The target is LYR motif-containing protein 2 from Agaricomycetes.

Target sequence: MLTLQHFVLRTKALNMYRAAIRTSKGIPDPTARRETIAWIRTEFEQAGQLEDIDAIKSRLSSLRRDLKEILPSFGLTSSKSDHP

Starting nanobody, numbered sequentially along the chain: QVQLQESGGGLVQPGGSLRLSCAASGLPLSRNAVGWFRQAPGKEREFVAMISSSGDDTDYADSVKGRFTISRDNGKNTVYLQMDSLKPEDTAVYYCAAGLNIRGLLKFPYFYRSWGQGTQVTVSS

Predicted complex (target, then binder):
Amino acid sequence: MLTLQHFVLRTKALNMYRAAIRTSKGIPDPTARRETIAWIRTEFEQAGQLEDIDAIKSRLSSLRRDLKEILPSFGLTSSKSDHP
Amino acid sequence: QVQLQESGGGLVQPGGSLRLSCAASGLPLSRNAVGWFRQAPGKEREFVAMISSSGDDTDYADSVKGRFTISRDNGKNTVYLQMDSLKPEDTAVYYCAAGLNIRGLLKFPYFYRSWGQGTQVTVSS
Repeated sequence: MLTLQHFVLRTKALNMYRAAIRTSKGIPDPTARRETIAWIRTEFEQAGQLEDIDAIKSRLSSLRRDLKEILPSFGLTSSKSDHP
Repeated sequence: QVQLQESGGGLVQPGGSLRLSCAASGLPLSRNAVGWFRQAPGKEREFVAMISSSGDDTDYADSVKGRFTISRDNGKNTVYLQMDSLKPEDTAVYYCAAGLNIRGLLKFPYFYRSWGQGTQVTVSS
């Protein structure tokens, strides 16, 4: 069953995905850039297959953490970019 | 105050062996993947080997497969690179680096946040 919470979380996931792709375009090495974008696509596709609300929240939280580590400028438009 | 320090480099004859060590302070290697890279004069820094934070996943450049072995001792916060059957083309400065354990990305220097200063390995007659 898809709820309002599913819509909100999927919108957050889409926004994270778009920001992650945008940030990845700044990677100077072309091969590393392509592999990073492929990784992002795979991870967000897997997150999109989840239906359990708590599982979606947990996966998005883990992905945000990993993206900040891989992409130092990821989340600069968010007040949470420097905090866990 | 994260520091990685390589040791064990030196001059060795072709066919010889060396063991490099990468000791860390200020950073628990048990939570980091570790990579070895090398740079010969006039060449770009190249991937040599990596080991995951758990130690279960390793990868090697094709040029060193079967000759080099990476291992870790988390109790000593140290990673090792055993180099056997050394060739003159292995001559380079060897660097260790620590990064987030993200599968598939650790062949690229961009994803390593902490780097050692390097140790010289020279393979010559």

All structures and binding outcomes described here are computational estimates, and none has been measured.

## Design 1

The replacements I102F/R103K/R113N, all in the nanobody's CDR3 loop, are predicted to be deleterious, and the starting sequence remains the running best. In that starting complex, I102 lies against target W39, D66 and I70, R103 only grazes W39, and R113 donates a hydrogen bond to the backbone of target E69. The variant cannot be placed reliably on the target, so its contacts are unknown. Phenylalanine may be too bulky for the space beside W39, but any of the replacements could be responsible.

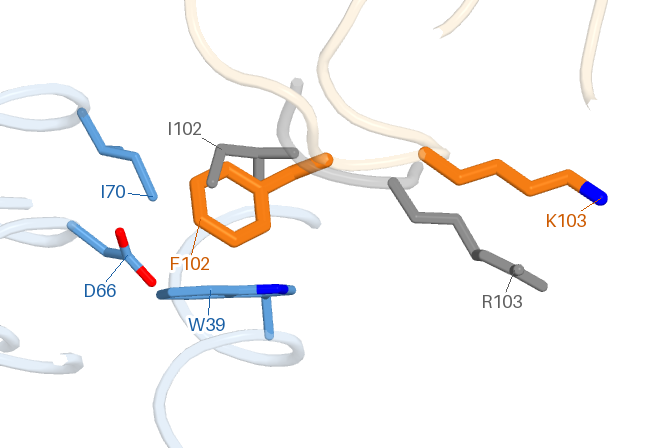
I102F and R103K near target W39, D66 and I70, with old side chains in gray, new ones in orange and target residues in blue. Dashes in these pictures mark polar contacts in a single prediction; the discussion ignores those that don't recur across predictions.

## Design 2

With L100E/L105H/F111L, predicted binding is weaker. Binder L100 normally rests on target D66 and E69, L105 on E35, and F111 on A32 and I70. No dependable arrangement emerges for the variant. Acidic residues can offer their methylene groups to a leucine, whereas a glutamate at 100 would bring like charges together, a plausible source of the loss.

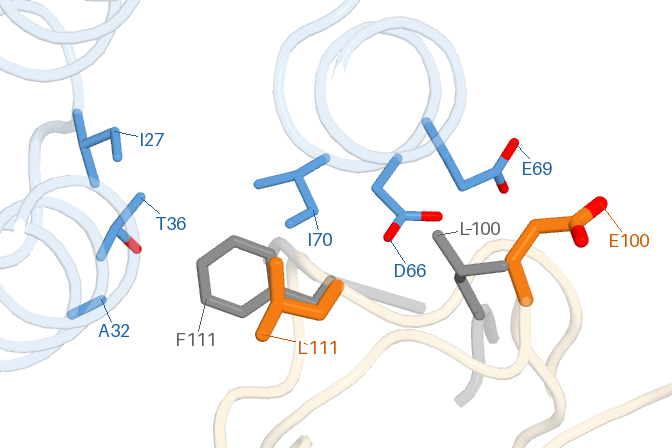
L100E and F111L with target A32, D66, E69 and I70.

## Design 3

I102T/Y110F/R113K comes out behind in the prediction. Threonine puts a hydroxyl where I102 meets target W39 and I70, phenylalanine removes the hydroxyl from the ring lying on target I27 and P28, and lysine alters the group that bonds to the E69 backbone. The modelled complex is too uncertain to show which change matters.

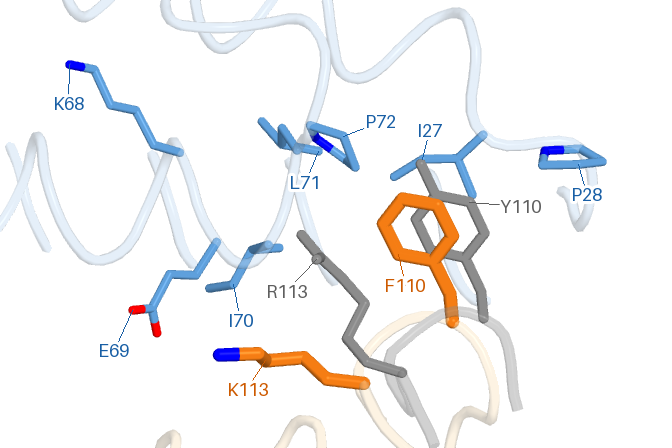
Y110F and R113K beside target I27, P28 and E69.

## Design 4

Predicted binding is reduced by P109A/R113N. Binder P109 has no persistent contact with the target, but its ring may restrain the loop between the contact residues F108 and Y110. Asparagine, being shorter than arginine, might also miss the backbone of target E69. Without a trustworthy structure for the variant, both explanations remain tentative.

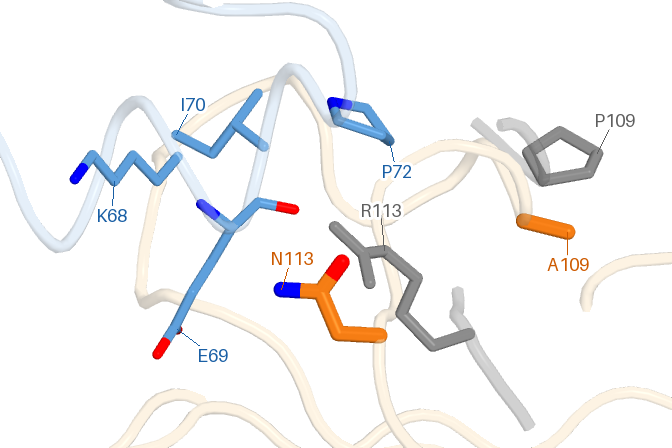
R113N and P109A, shown with target K68, E69, I70 and P72.

## Design 5

F108I/Y110R/F111D is predicted to be deleterious. The original aromatic rings cover a largely nonpolar surface of the target: F108 sits on T31, A32 and E35, Y110 on I27 and P28, and F111 on A32 and I70. The variant finds no clear position. Charged side chains are costly to strip of water, so arginine and aspartate probably suit this surface poorly.

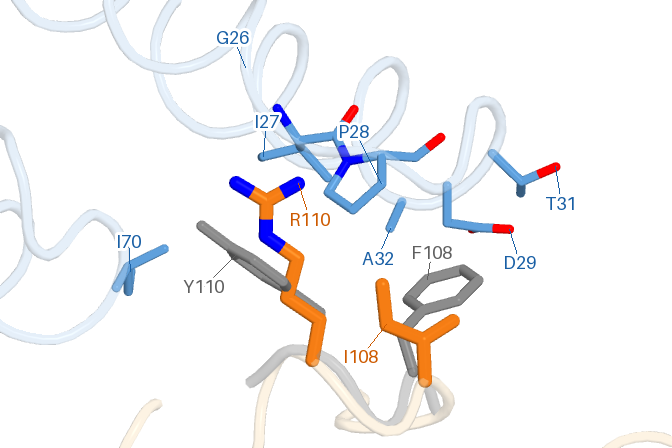
Y110R and F108I overlaid on the earlier design's pose, near target I27, P28, T31 and A32.

## Design 6

Predicted binding is weaker for I102L/F108L/R113T, and the binding geometry is left unresolved. Leucine moves the branch point of the side chain facing target W39, while at 108 it replaces a flat ring on the helix bearing T31, A32 and E35. Threonine may be too short to reach the E69 backbone. These effects cannot be separated here.

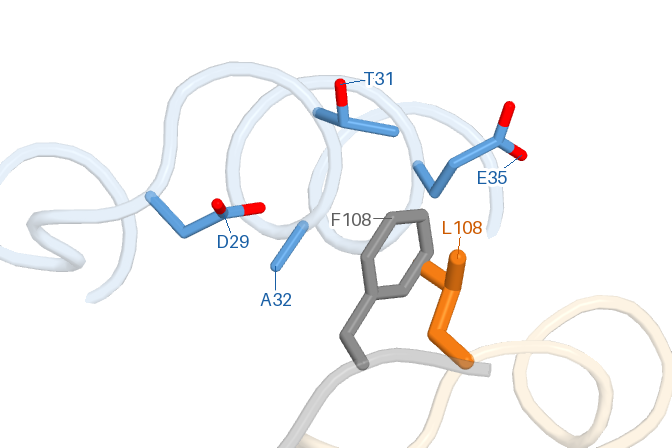
F108L beside target D29, T31, A32 and E35.

## Design 7

The pair L100V/F108L is predicted to be neutral, so the running best stays as it is. L108 covers target T31, A32 and E35 just as phenylalanine does, while the shorter V100 keeps E69 but loses D66. Elsewhere, binder L105 gains W39, and Y110 trades P28 for A32. An aliphatic side chain can evidently serve at 108 in this setting, which suggests that F108L alone does not account for design 6.

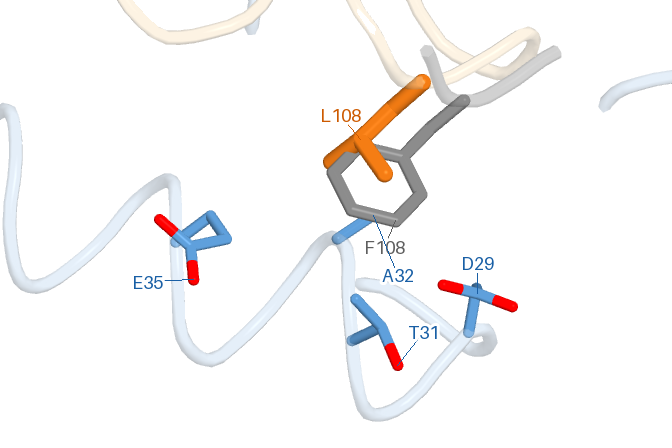
F108L against target T31, A32 and E35.

## Design 8

Y110E/R113K comes out behind in the prediction, with no credible complex. Glutamate substitutes a charge for the ring on target I27 and P28, close to the acidic D29. Lysine preserves the positive charge at 113 but lacks arginine's spread of hydrogen-bond donors for the E69 backbone. Either change could contribute.

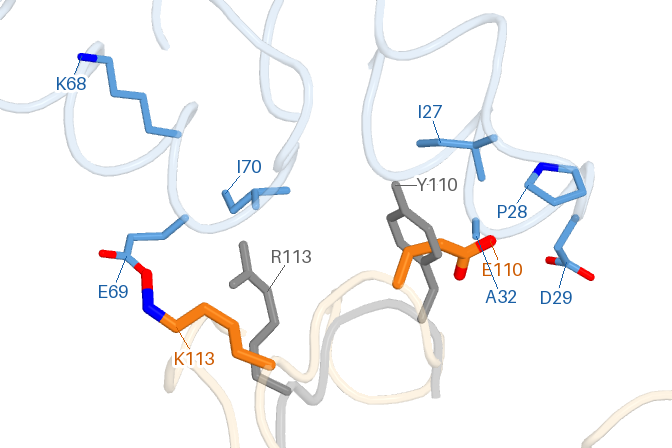
Y110E and R113K with target I27, P28, D29 and E69.

## Design 9

With L100D/F108Y/F111L, predicted binding is reduced. Aspartate, like the glutamate of design 2, would face target D66 and E69 and may be repelled. Tyrosine adds a hydroxyl to the ring on T31, A32 and E35, and leucine reshapes the contact with A32 and I70. Where this variant sits is uncertain, so the repulsion is only an inference.

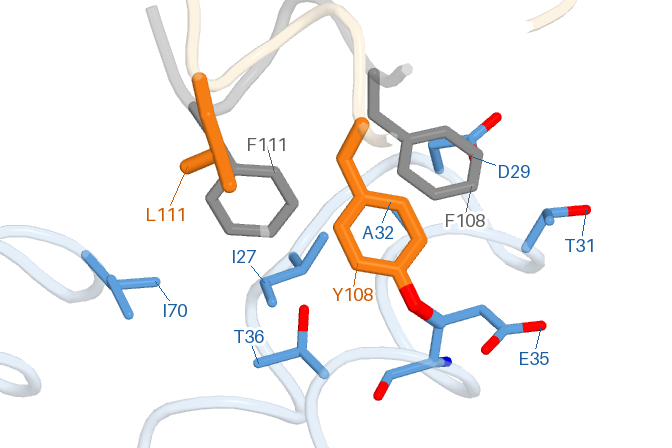
F108Y and F111L near target T31, A32, E35 and I70.

## Design 10

L105P/F111L is predicted to be deleterious and yields no reliable model. Proline shortens the side chain that touches target E35 and restricts the loop backbone. F111L, at the contact with A32 and I70, also appears in designs 2 and 9, but it is never tested alone and cannot be singled out.

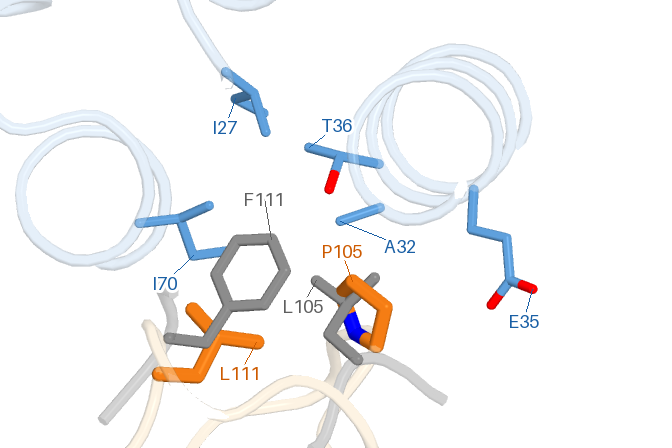
L105P and F111L with target A32, E35 and I70.

## Design 11

Predicted binding is stronger with I102V/G104P/F111V, and this design becomes the running best. V102 retains target W39 and I70 but gives up D66. P104 lies against W39, where glycine makes no lasting contact, and V111 only brushes I70. Binder L105 now reaches W39 too, while Y110 leaves P28, meets I70 and forms a hydrogen bond to T36.

Proline offers a nonpolar ring to the tryptophan and may steady the loop, while the smaller valine at 111 may make room for Y110. The gain belongs to the combination.

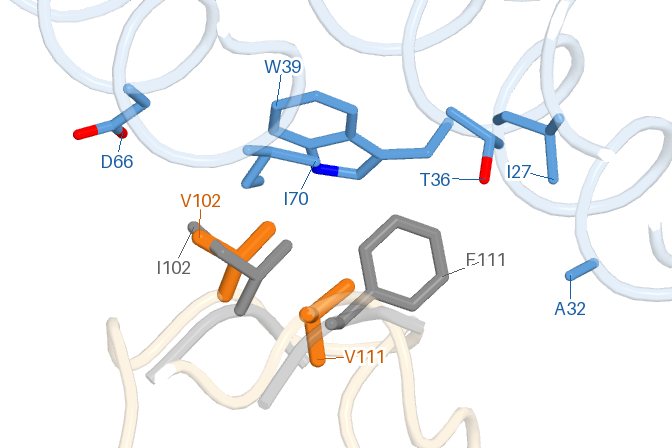
I102V and F111V among target A32, T36, W39, D66 and I70.

## Design 12

P104G/Y110E/R113K falls far behind the running best in the prediction and has no well-defined placement. Glycine removes the ring on target W39. Glutamate replaces a tyrosine that lies on I27, A32 and I70 and bonds to T36. Lysine replaces an arginine that bonds to the backbone of E69 and I70 and touches P72. The size of the loss is consistent with disturbing several parts of the interface at once.

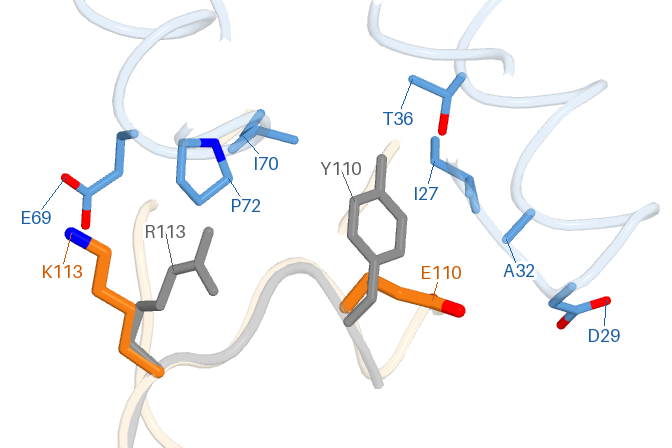
Y110E and R113K superimposed on the earlier design's pose, with target I27, A32, T36, E69 and I70.

## Design 13

Predicted binding is greatly improved by L100P/Y110F, and both replacements enter the running best. P100 keeps the leucine's contacts with target E69 and I70 but not D66, which binder V102 picks up. F110 stays on I27 and A32, losing the I70 contact and the hydrogen bond to T36.

The contacts alone do not explain so large a gain. Proline may help hold CDR3 in its bound shape, and the tyrosine hydroxyl may not repay the cost of burial. Y110F also occurs in design 3, which comes out behind, so its effect may depend on its neighbours or be outweighed by them.

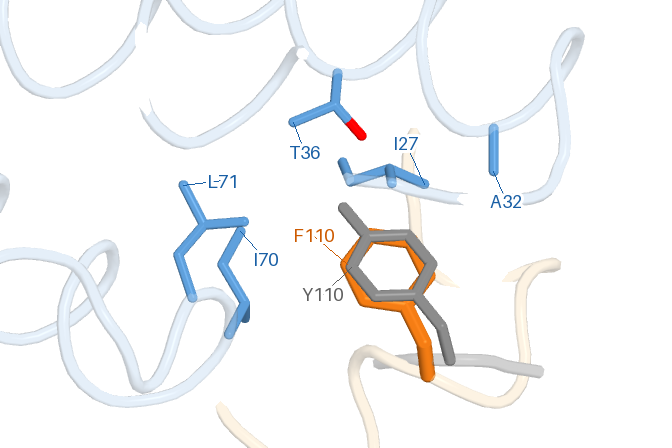
Y110F beside target I27, A32, T36 and I70.

## Design 14

For F110Q/V111F/R113S, predicted binding is much weaker. Q110 makes only glancing contact with target I27 and A32, which phenylalanine covers. The restored F111 touches I70 as valine does, with no new partner for its extra bulk. S113 loses both the hydrogen bond and the packing with E69. Thinner contact at 110 and 113 is a likely explanation.

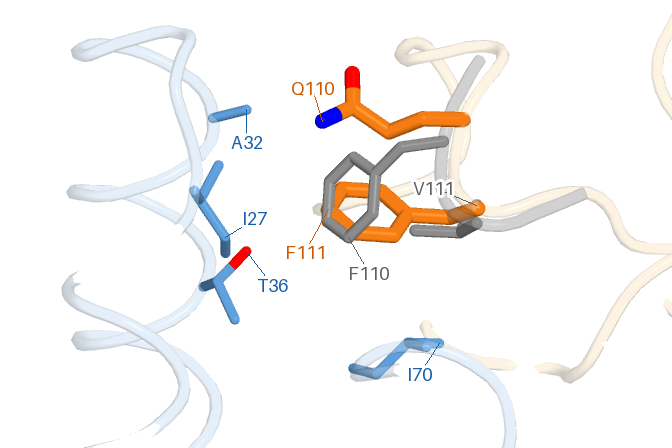
F110Q and V111F with target I27, A32, T36 and I70.

## Design 15

L105N/F110L/V111G is predicted to be strongly deleterious. In the running best, L105 spans target E35, T36 and W39, F110 covers I27 and A32, and V111 meets I70. Each replacement reduces the nonpolar surface on offer, and glycine also loosens the backbone. Lost packing is a reasonable inference, although the variant's own contacts cannot be determined.

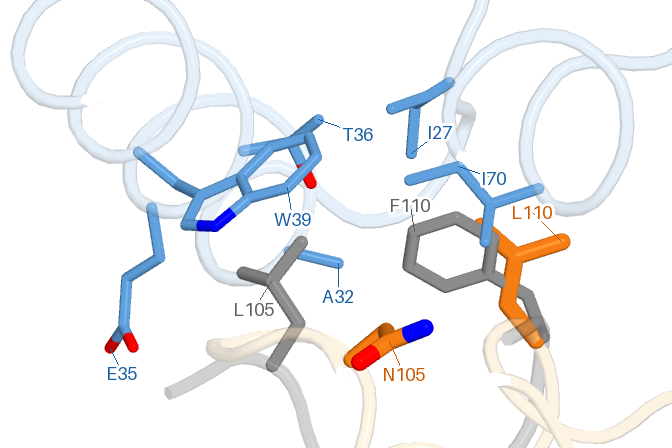
F110L and L105N laid over the earlier design's pose, near target I27, A32, E35, T36 and W39.

## Design 16

The prediction puts L105H/F108V/R113N far behind, without settling on a bound structure. Histidine brings a polar ring to the leucine's site on target E35, T36 and W39. Valine may be too short to span T31, A32 and E35, as phenylalanine and the leucine of design 7 do. Asparagine changes the link to E69, and its share of the loss is unknown.

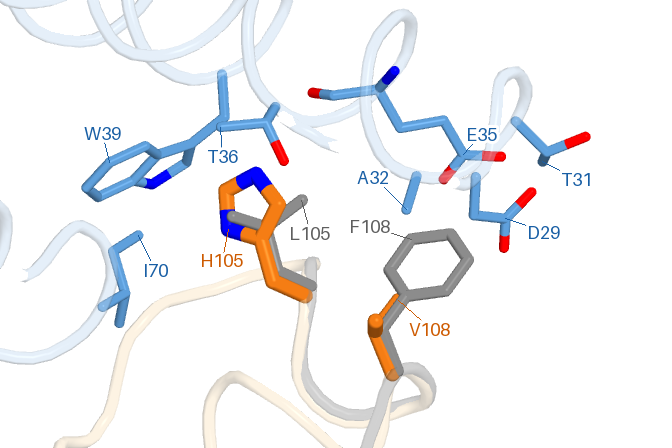
L105H and F108V placed on the earlier design's pose, with target T31, A32, E35, T36 and W39.

## Design 17

S53R/R103G/R113N is predicted to be beneficial and is carried forward as the running best. Neither position 53, in CDR2, nor position 103 has a steady target contact before or after. N113 forms a hydrogen bond to target E69 in place of arginine's backbone bond and packing, and binder P100 gains D66.

Asparagine can therefore serve at 113, despite its presence in designs 1, 4 and 16. Glycine may ease the turn before P104, but the contacts do not reveal which replacement brings the gain.

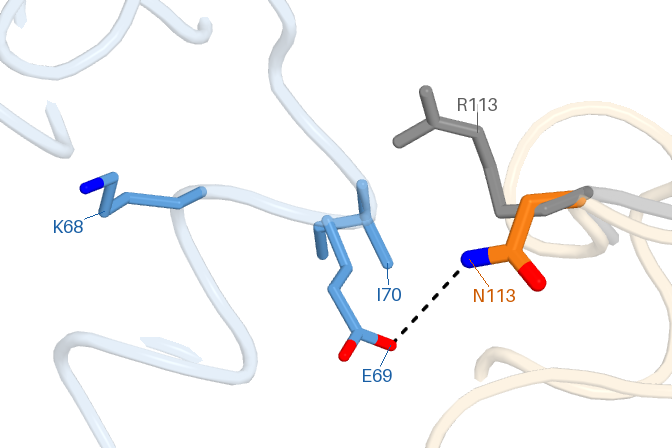
R113N next to target K68, E69 and I70.

## Design 18

Predicted binding is sharply reduced by F108H/V111Y/N113S, and no convincing complex forms. Histidine makes the ring on target T31, A32 and E35 more polar, tyrosine may crowd the valine's site at I70, and serine may fall short of E69. Design 14 likewise combines a large ring at 111 with serine at 113, so the two effects remain entangled.

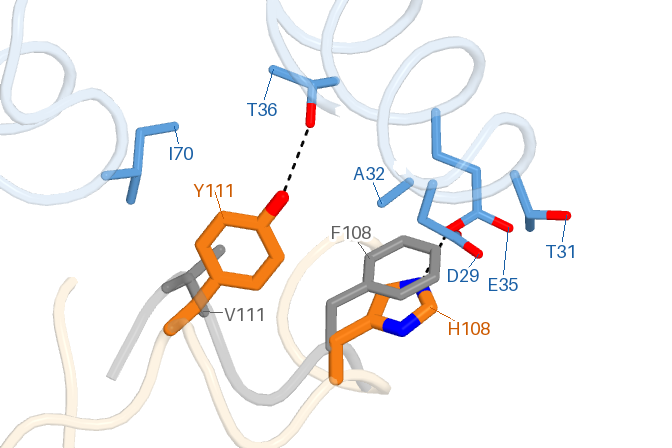
F108H and V111Y near target T31, A32, E35 and I70.

## Design 19

V102I/F108L/V111P comes out far behind in the prediction, with its position on the target in doubt. In the running best, V102 touches target W39 and D66, and its backbone forms a hydrogen bond to W39. Isoleucine might disturb that close fit, while proline could distort the loop where V111 meets I70. Leucine at 108, facing T31, A32 and E35, is tolerated in design 7, but need not be in this altered loop.

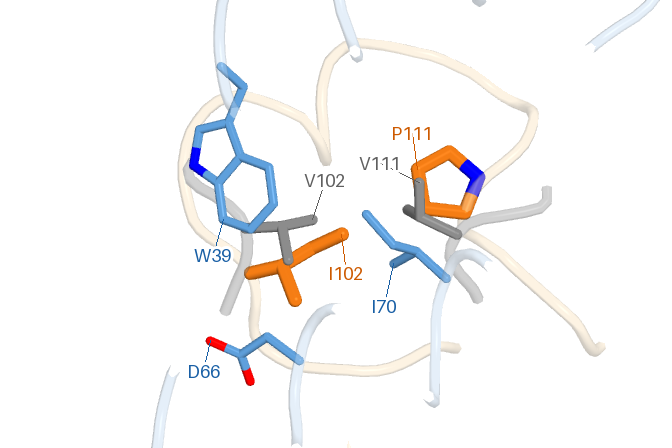
V102I and V111P with target W39, D66 and I70.

## What the target favors

The best overall is design 17, which carries S53R/L100P/I102V/R103G/G104P/Y110F/F111V/R113N. Its predicted binding is much stronger than that of the starting nanobody, and its interface is modelled with confidence.

Final sequence: QVQLQESGGGLVQPGGSLRLSCAASGLPLSRNAVGWFRQAPGKEREFVAMISRSGDDTDYADSVKGRFTISRDNGKNTVYLQMDSLKPEDTAVYYCAAGPNVGPLLKFPFVYNSWGQGTQVTVSS

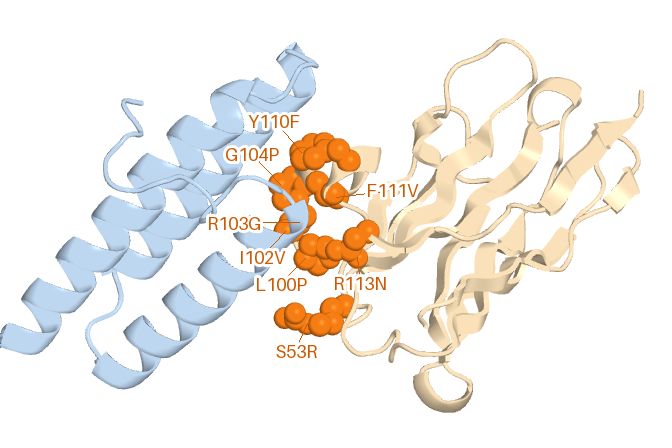
The whole final complex, with the target in pale blue, the binder in pale orange and side chains that differ from the start as orange spheres.

The predictions favor a largely nonpolar CDR3 laid across the target's helices. Target W39 is met by compact side chains at binder V102 and P104 and by L105, which extends to E35 and T36. F108 covers T31, A32 and E35, and F110 covers I27 and A32, with leucine tolerated at 108 in one setting. On the other side, P100 lies on D66, E69 and I70, and a small branched V111 suffices against I70. Polar links complete the interface: the V102 backbone bonds to W39, binder K107 forms a salt bridge with E35, and N113 bonds to E69, as arginine also can.

The predictions argue against acidic residues at 100, charged or amide side chains at 110, polar replacements or proline at 105, and serine or threonine at 113. At 111, they favor valine over large rings, leucine, aspartate, glycine or proline. Because every design changes several residues together, these preferences describe the combinations the predictions favor more securely than the effect of any single replacement.